The target is a nuclear transport factor 2 family protein from Actinomycetes.

Target sequence: MTDRSAVEDLANRYSLAYDTADLDGIEAAFTEDATFSMKIAGNDPMSFGPRAAIMDLMRNSLSSQTDQRRHVNSNLIVEGTEDGVTRTKHYLTLLATEDGQISLLSAGLYSAEIVEEGGTLRFRKLHLDLDKAY

Starting minibinder: QEELEERLERARRDFERFMDNMRRRIEELEERIRNGGGDLPELRRRLKRMRRFREAMYGAFQSVLERLREELRRRREES

Predicted structure:
């Protein structure tokens, strides 16, 4: 049975891994066949998959940043589990700190498909609707 | 093989559209800064972030395209 606390922990571990440049932690959050996609207001949606392509995105993103990011997860809804796949939604508040300034960089909605592999939960799909392009 | 070729061409077009849109947004911000509008330090921080984000997306998309090209080459060699 998929536990709400375990779902929250997965989402939070993923966000912490990104915010601390922990590439191994990011990779562990996804299944090998996972897709990550995003829709940024004013742009066509973009998709990355499988996990190796997601990691290319993450490496490029992390290597180009000069700020400290805080991906704050909230408002989790566990919509249900069907055929071993748990579907969820939660909010993102994205903060950035640079040169002593904290800025609200964006806000968004995560939609996810989560599965259990070897006793741990991983994203099979993670989609982010961002309200604002930086 | 044919499906993979279509995926590669679609990915290329989607990438180009995304990069062009980001370029236009950057140009608009540059013009606002030149015209002295608004909070210049905030606009300059935003410009820096947009440029870095565009750079990161370029790198990520080149990696995706290379993976698709390699897969297509491998399938052609096997047939």
């Amino acid at each position: 049975m998929t536990d709400r606390s375990a779902v929250e922990d997965l989402a939070n571990r993923y966000s912490l891994a990104y915010d601390t440049a922990d590439l191994d932690g990011i990779e562990a959050a996804f299944t090998e066949d996972a897709t990550f996609s995003m829709k940024i207001a004013g742009n066509d949606p973009m998709s990355f998959g499988p996990r190796a392509a997601i990691m290319d995105l993450m490496r490029n993103s992390l290597s180009s940043q000069t700020d400290q990011r805080r991906h704050v997860n909230s408002n989790l809804i566990v919509e249900g589990t069907e055929d071993g796949v748990t579907r969820t939604k939660h909010y993102l508040t994205l903060l950035a700190t640079e040169d002593g300034q904290i800025s609200l960089l964006s806000a968004g909605l995560y939609s996810a498909e989560i599965v259990e592999e070897g006793g741990t939960l991983r994203f099979r799909k993670l989609h982010l609707d961002l309200d604002k392009a930086y | 093989q044919e499906e993979l070729e279509e995926r590669l061409e679609r990915a290329r077009r989607d990438f180009e559209r995304f990069m062009d849109n980001m370029r236009r947004r950057i140009e608009e911000l540059e013009e606002r800064i030149r015209n002295g509008g608004g909070d210049l330090p905030e606009l300059r921080r935003r410009l820096k972030r947009m440029r870095r984000f565009r750079e990161a997306m370029y790198g990520a998309f080149q990696s995706v395209l290379e993976r698709l090209r390699e897969e297509l080459r491998r399938r052609r060699e096997e047939s």

All structures and effects described here are predicted by modelling, and none has been tested in the laboratory.

What happens when the binder takes p.Phe18Met/p.Arg46Ile? In the starting design, our template, Phe18 of helix 1 rests on target Asn43 and Met46. Arg46 of helix 2 hydrogen-bonds to the backbone of target Tyr134, near the like-charged Lys132.

Result: Predicted binding is much weaker. Met18 keeps only target Met46, Ile46 cannot make the hydrogen bond, and binder Met57 and Phe61 lose hydrophobic packing. Either swap could be responsible.

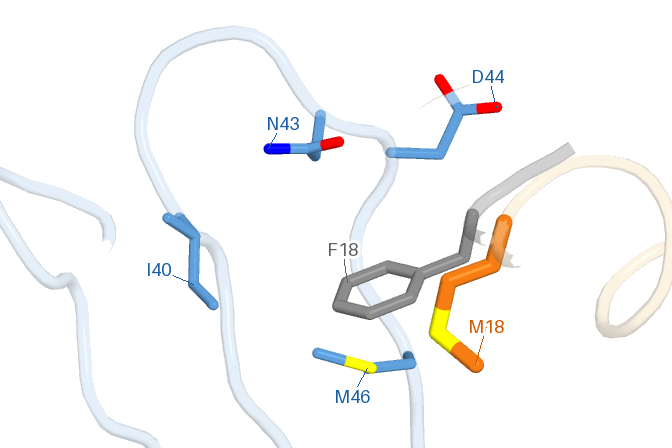
The p.Phe18Met site with target Asn43 and Met46; in close-ups, the old side chain is gray, the new one orange and the target blue. Only one of the repeated predictions is pictured each time, with dashes for its possible hydrogen bonds; the discussion ignores those that don't recur across predictions.

How does p.Ala56Phe/p.Phe61Met fare? Both sit in helix 2, where Ala56 grazes target Asn60, Ser61 and Ser64, and Phe61 lies against target Met46 and Phe48.

Result: The modelled interface deteriorates sharply, and the binder cannot be placed reliably. A ring at 56 may be too bulky, or methionine may be a poor substitute for the ring at 61.

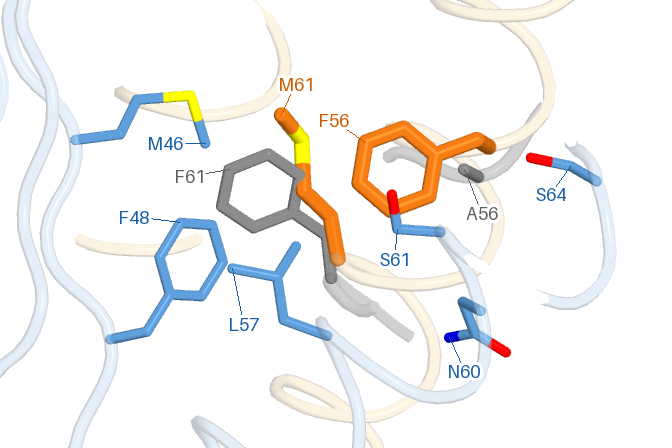
The swaps p.Ala56Phe/p.Phe61Met with target Met46, Phe48, Asn60 and Ser61.

What about p.Glu42Gln/p.Ala56Val? Glu42, in helix 2, only brushes target Ser103, and Ala56 lightly meets the target helix around Asn60.

Result: This mutant is expected to be a weaker binder. Val56 presses on target Asn60 and Ser61, but Gln42 has no lasting contact, and binder Arg49 loses its salt bridge to target Asp67. The branched valine may nudge the helix out of position, though its effect is not isolated.

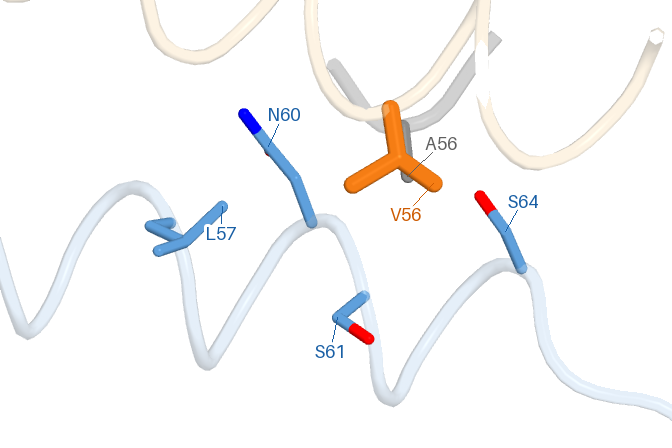
The p.Ala56Val site with target Asn60 and Ser61.

Does p.Ala11Gln change anything? Ala11, in helix 1, makes no consistent contact with the target.

Result: Predicted binding is about the same, and the template stays. Gln11 just reaches target Ser47, probably too lightly to matter.

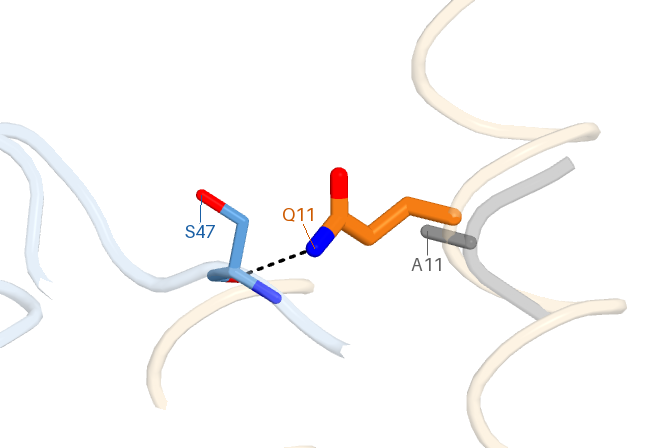
The p.Ala11Gln site with target Ser47.

What does p.Phe53Tyr/p.Phe61Arg do? In helix 2, Phe53 sits against target Ile40 and Tyr134, and Phe61 against target Met46 and Phe48.

Result: The pair is expected to hurt greatly, and no dependable bound arrangement emerges. Burying arginine's charge against a nonpolar patch is probably costly, and the added hydroxyl at 53 may also fit poorly.

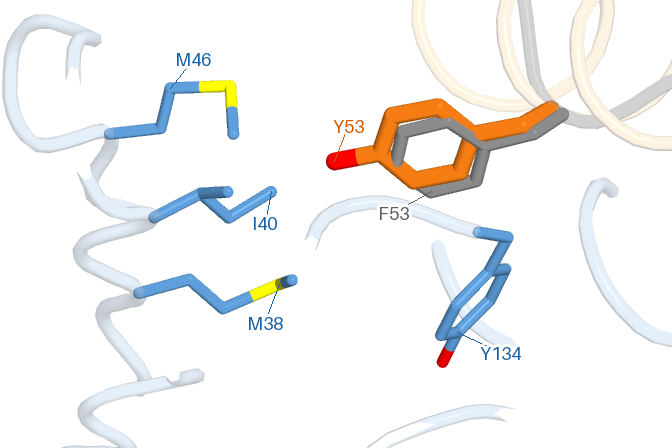
The p.Phe53Tyr site with target Ile40 and Tyr134.

How does p.Lys48Arg compare? Lys48, in helix 2, forms a salt bridge with Glu98 on a target strand.

Result: The modelled interface is essentially unchanged, so lysine stays. Arg48 makes the same bridge, suggesting that either positive side chain serves.

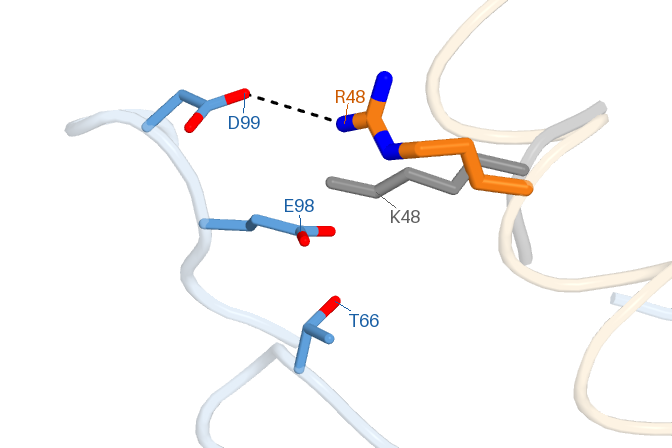
The p.Lys48Arg site with target Glu98.

What follows from p.Arg49His? Arg49, in helix 2, pairs with the charge of target Asp67 and leans on target Leu105.

Result: Predicted binding holds level, and the swap is not adopted. His49 gives up the salt bridge but fits against target Asp67, Leu105 and Tyr134. Binder Arg52 and Ala56 gain contacts while Met57 leaves target Met38, so gains and losses may cancel.

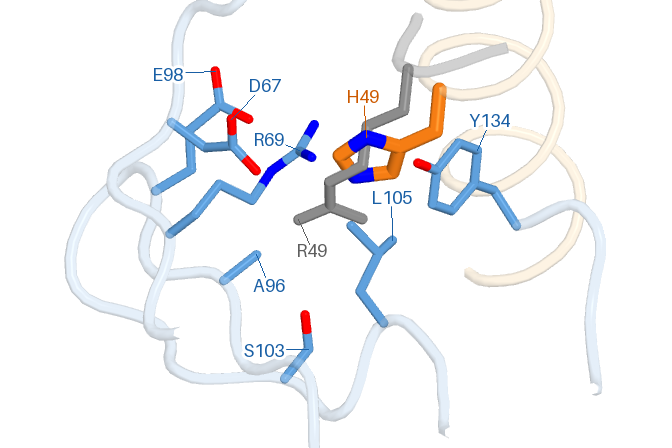
The p.Arg49His site with target Asp67, Leu105 and Tyr134.

What is the effect of p.Asp14Ile/p.Ala60Tyr? Asp14 of helix 1 skims target Met46, and Ala60 of helix 2 rests on target Leu57.

Result: The modelled interface deteriorates. Ile14 meets target Asp44 and Met46, and Tyr60 spreads across target Phe48, Asp56, Leu57 and Asn60. However, binder Phe53 and Met57 lose packing, and Arg46 loses its hydrogen bond. The large tyrosine may prop the helix away from the surface, though the two swaps cannot be separated.

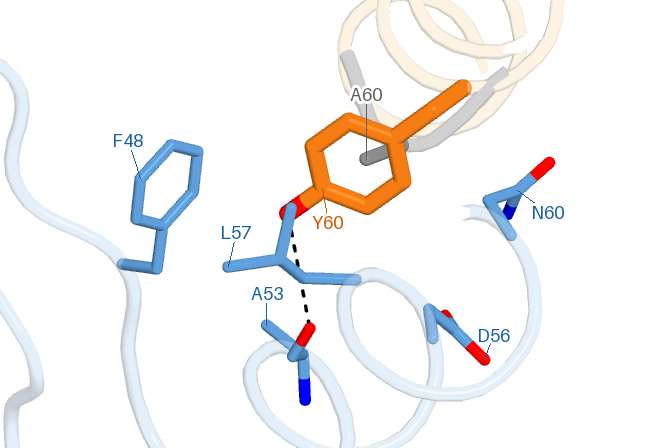
The p.Ala60Tyr site with target Phe48, Asp56, Leu57 and Asn60.

Where does p.Phe53Asn/p.Arg67Tyr lead? Phe53 contacts target Ile40 and Tyr134. Further along helix 2, Arg67 lies on target Ala52 and forms a salt bridge with Asp56, close to the target's positive Arg59.

Result: A far weaker binder is expected. Asn53 hydrogen-bonds to the backbone of target Tyr134, and Tyr67 shifts to target Pro50. The ring packing at 53 and the salt bridge at 67 disappear, as do polar links from binder Arg46 and Arg49. Together these losses probably outweigh the new contacts.

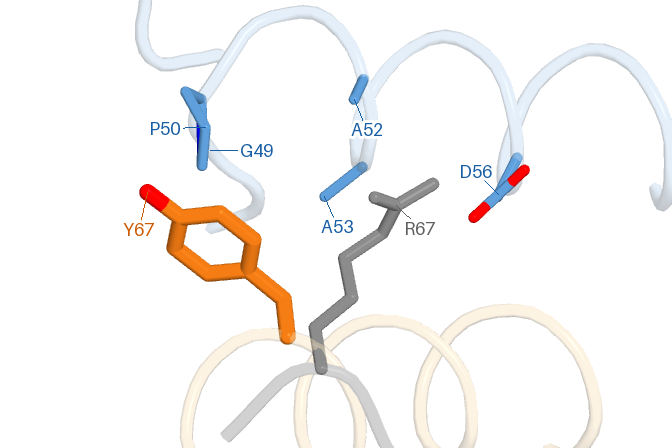
The p.Arg67Tyr site with target Pro50, Ala52 and Asp56.

What comes of p.Arg52Met/p.Gly59Glu? In helix 2, Arg52 lies along target Thr66, and Gly59 scarcely meets target Asn60.

Result: Predicted binding is weaker. Met52 reaches target Ser64 as well as Thr66, and Glu59 remains marginal. Binder Lys48 gains a hydrogen bond to target Thr66, while binder Phe61 leaves target Phe48. That aromatic loss may matter, but the contacts give no clear explanation.

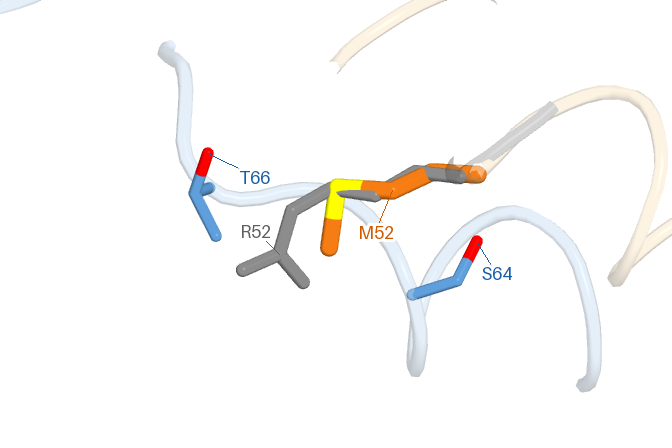
The p.Arg52Met site with target Ser64 and Thr66.

How does p.Ser63Asp perform? Ser63, in helix 2, sits against Asp56 on the target's helix.

Result: The modelled interface improves, and this mutant becomes the template. Asp63 hydrogen-bonds to target Asn60, binder Val64 settles onto target Ala53 and Asp56, and binder Arg46 onto target Lys132. The bond and closer fit apparently outweigh repulsion from target Asp56, which nearby binder Arg67 may soften.

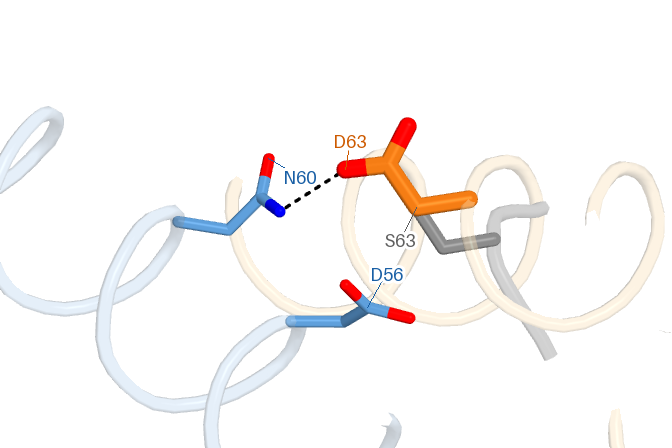
The p.Ser63Asp site with target Asp56 and Asn60.

What does p.Phe53Tyr/p.Ala56Glu do to this template? Phe53 lies on target Ile40 and Tyr134, and Ala56 now rests on target Asn60.

Result: Predicted binding is much weaker, with no trustworthy placement of the binder. Crowding is plausible at either site, since each side chain grows, but neither swap appears alone.

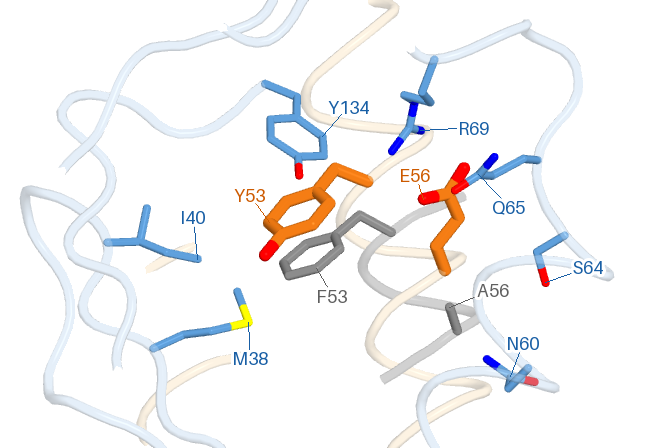
The swaps p.Phe53Tyr/p.Ala56Glu with target Ile40, Asn60, Ser64 and Tyr134.

How does p.Ala11Gln behave alongside Asp63? Binder Ala11 still has no regular partner on the target.

Result: No real change in binding is predicted, so alanine stays. Gln11 again grazes target Ser47, and binder Arg46 slips off target Lys132. Position 11 seems peripheral.

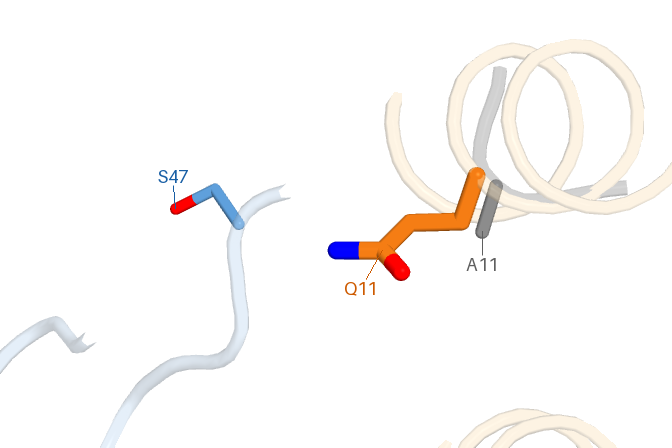
The p.Ala11Gln site with target Ser47.

What happens with p.Arg49His/p.Phe53His? In this template Arg49 leans on target Leu105 without the earlier salt bridge. One helical turn away, Phe53 contacts target Ile40 and Tyr134.

Result: This mutant is expected to be a stronger binder and becomes the template. His49 hydrogen-bonds to target Asp67 and nestles against Leu105 and Tyr134, while His53 keeps Tyr134 but releases Ile40. Binder Phe15, Phe18 and Arg45 also gain contacts. Compact polar rings may suit this partly polar, partly hydrophobic patch. His49 alone was neutral on the earlier template and His53 is not tried alone, so the credit goes to the pair.

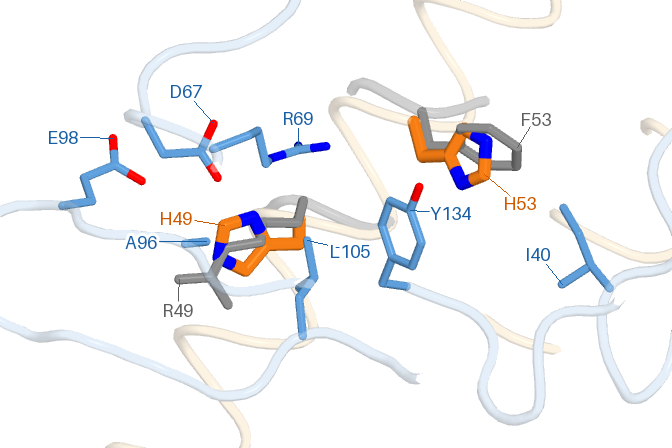
The swaps p.Arg49His/p.Phe53His with target Asp67, Leu105 and Tyr134.

What about p.Phe18Gly/p.Arg25Gln in helix 1? Phe18 covers target Asn43 and Met46, and its backbone hydrogen-bonds to Asn43. Arg25 brushes target Ala41, Gly42 and Ala133.

Result: The modelled interface deteriorates markedly. Gly18 and Gln25 hardly reach the target. Binder Arg17 loses its salt bridge to target Asp44, and binder Asn21 its hydrogen bond to the backbone of target Gly42. Removing the ring probably loosens the hold on this loop, consistent with the Met18 mutant, although both carry a second swap.

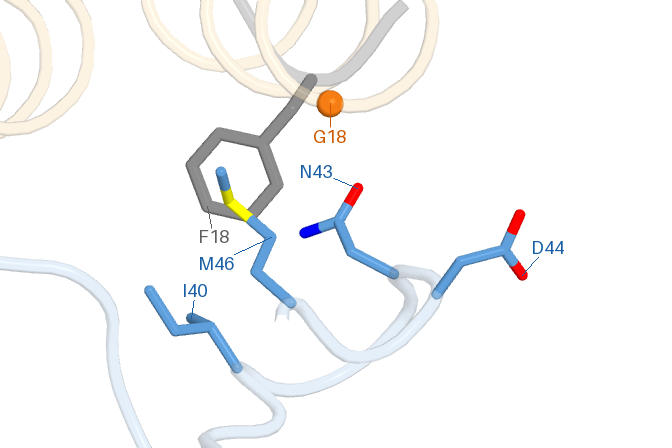
The p.Phe18Gly site with target Asn43, Asp44 and Met46.

What does p.Ala60Gly do alone? Binder Ala60 now tucks against target Phe48, Leu57 and Asn60.

Result: The swap is expected to hurt severely. Gly60 makes only faint contact with target Asp56, Leu57 and Asn60. Losing the methyl group likely leaves a gap, and glycine also tends to destabilize helices. Taken with the Tyr60 mutant, this suggests a space sized for alanine.

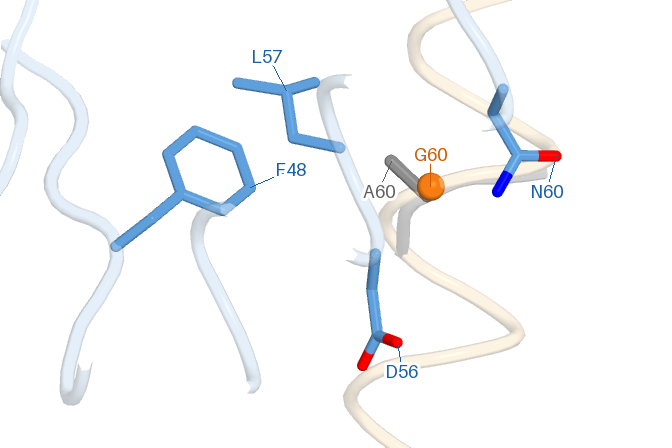
The p.Ala60Gly site with target Phe48, Leu57 and Asn60.

How does p.Lys48Arg/p.Val64Trp turn out? Lys48 forms its salt bridge with target Glu98, and Val64, in helix 2, fits against target Phe48, Ala53 and Asp56.

Result: Predicted binding is far weaker. Arg48 preserves the bridge. Trp64 hydrogen-bonds to the backbone of target Gly49 and keeps Ala53, but leaves Phe48 and Asp56. Binder Phe18 and Asn21 also lose contacts with the target loop. Since Arg48 was neutral earlier, tryptophan is the likelier cause.

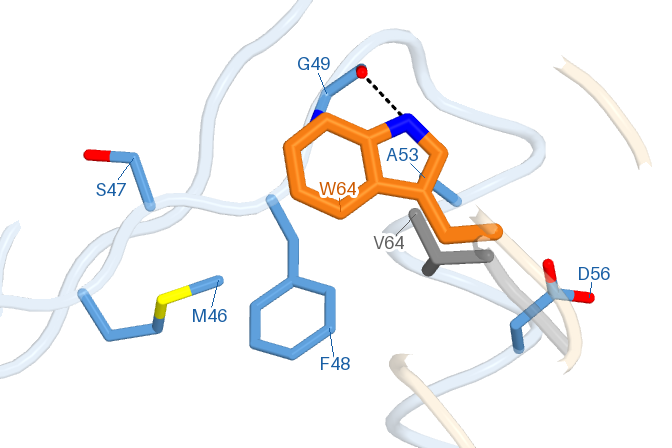
The p.Val64Trp site with target Phe48, Gly49, Ala53 and Asp56.

What if the binder takes p.Ala60Gly/p.Val64Trp? These helix 2 neighbours both touch target Phe48, with Ala60 also on Leu57 and Asn60, and Val64 on Ala53 and Asp56.

Result: The mutant is expected to be a much weaker binder, and its position on the target is uncertain. Shrinking one side chain does not appear to make useful room for enlarging the other.

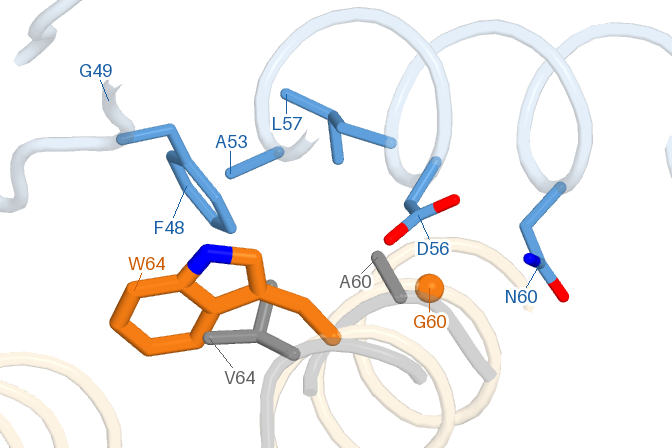
The swaps p.Ala60Gly/p.Val64Trp with target Phe48, Ala53, Asp56 and Leu57.

And what does p.Val64Trp do by itself? The valine it replaces sits among target Phe48, Ala53 and Asp56.

Result: The modelled interface deteriorates greatly, so this swap alone suffices for a large loss. Trp64 again bonds to the backbone of target Gly49 and touches Ala53, but both it and binder Phe61 are off target Phe48. The indole is probably too large for valine's niche.

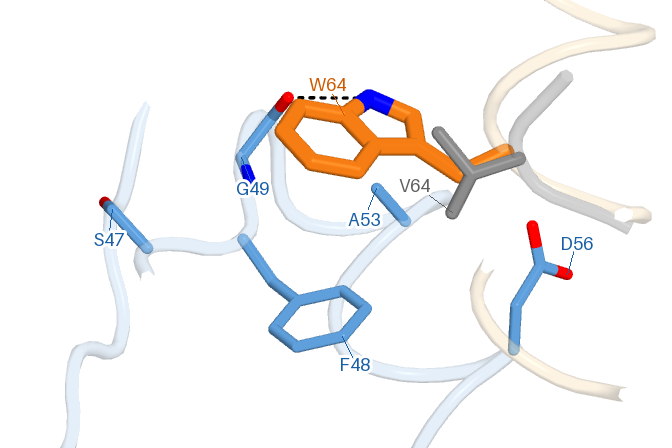
The p.Val64Trp site with target Phe48, Gly49, Ala53 and Asp56.

The best design overall carries p.Arg49His/p.Phe53His/p.Ser63Asp. Its interface is modelled with confidence, and its predicted binding is much stronger than that of the starting design.

Final sequence: QEELEERLERARRDFERFMDNMRRRIEELEERIRNGGGDLPELRRRLKHMRRHREAMYGAFQDVLERLREELRRRREES

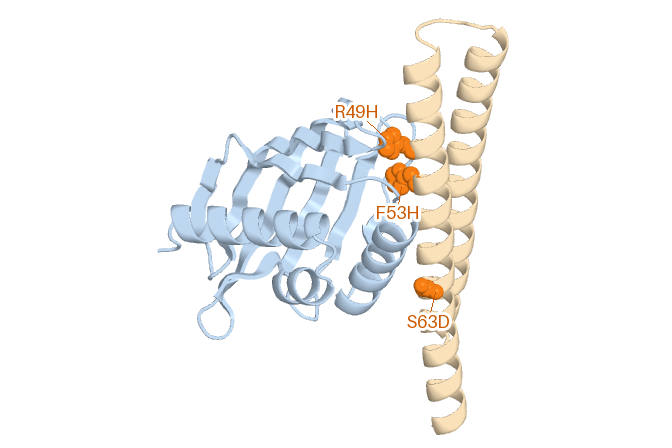
The whole final complex, with the target pale blue, the binder pale orange and side chains that differ from the start as orange spheres.

The predictions favor a closely fitted hydrophobic centre on helix 2, with binder Met57, Ala60, Phe61 and Val64 gathered around target Phe48. Position 60 needs alanine's small methyl group and position 64 a compact nonpolar side chain. Evidence from paired swaps also supports keeping Phe61 and a small Ala56. On helix 1, the models favor Phe18 against target Asn43 and Met46, with binder Arg17 and Asn21 holding the same target loop.

Around this centre, the preferred partners are polar: binder His49 and His53 together by target Asp67 and Tyr134, a positive side chain at binder position 48 for target Glu98, binder Asp63 for target Asn60, and binder Arg67 for target Asp56. The predictions argue against glycine at 60 and tryptophan at 64 and, less directly, against bulk at 56 or 60, tyrosine or asparagine at 53, and losing the rings at 18 or 61.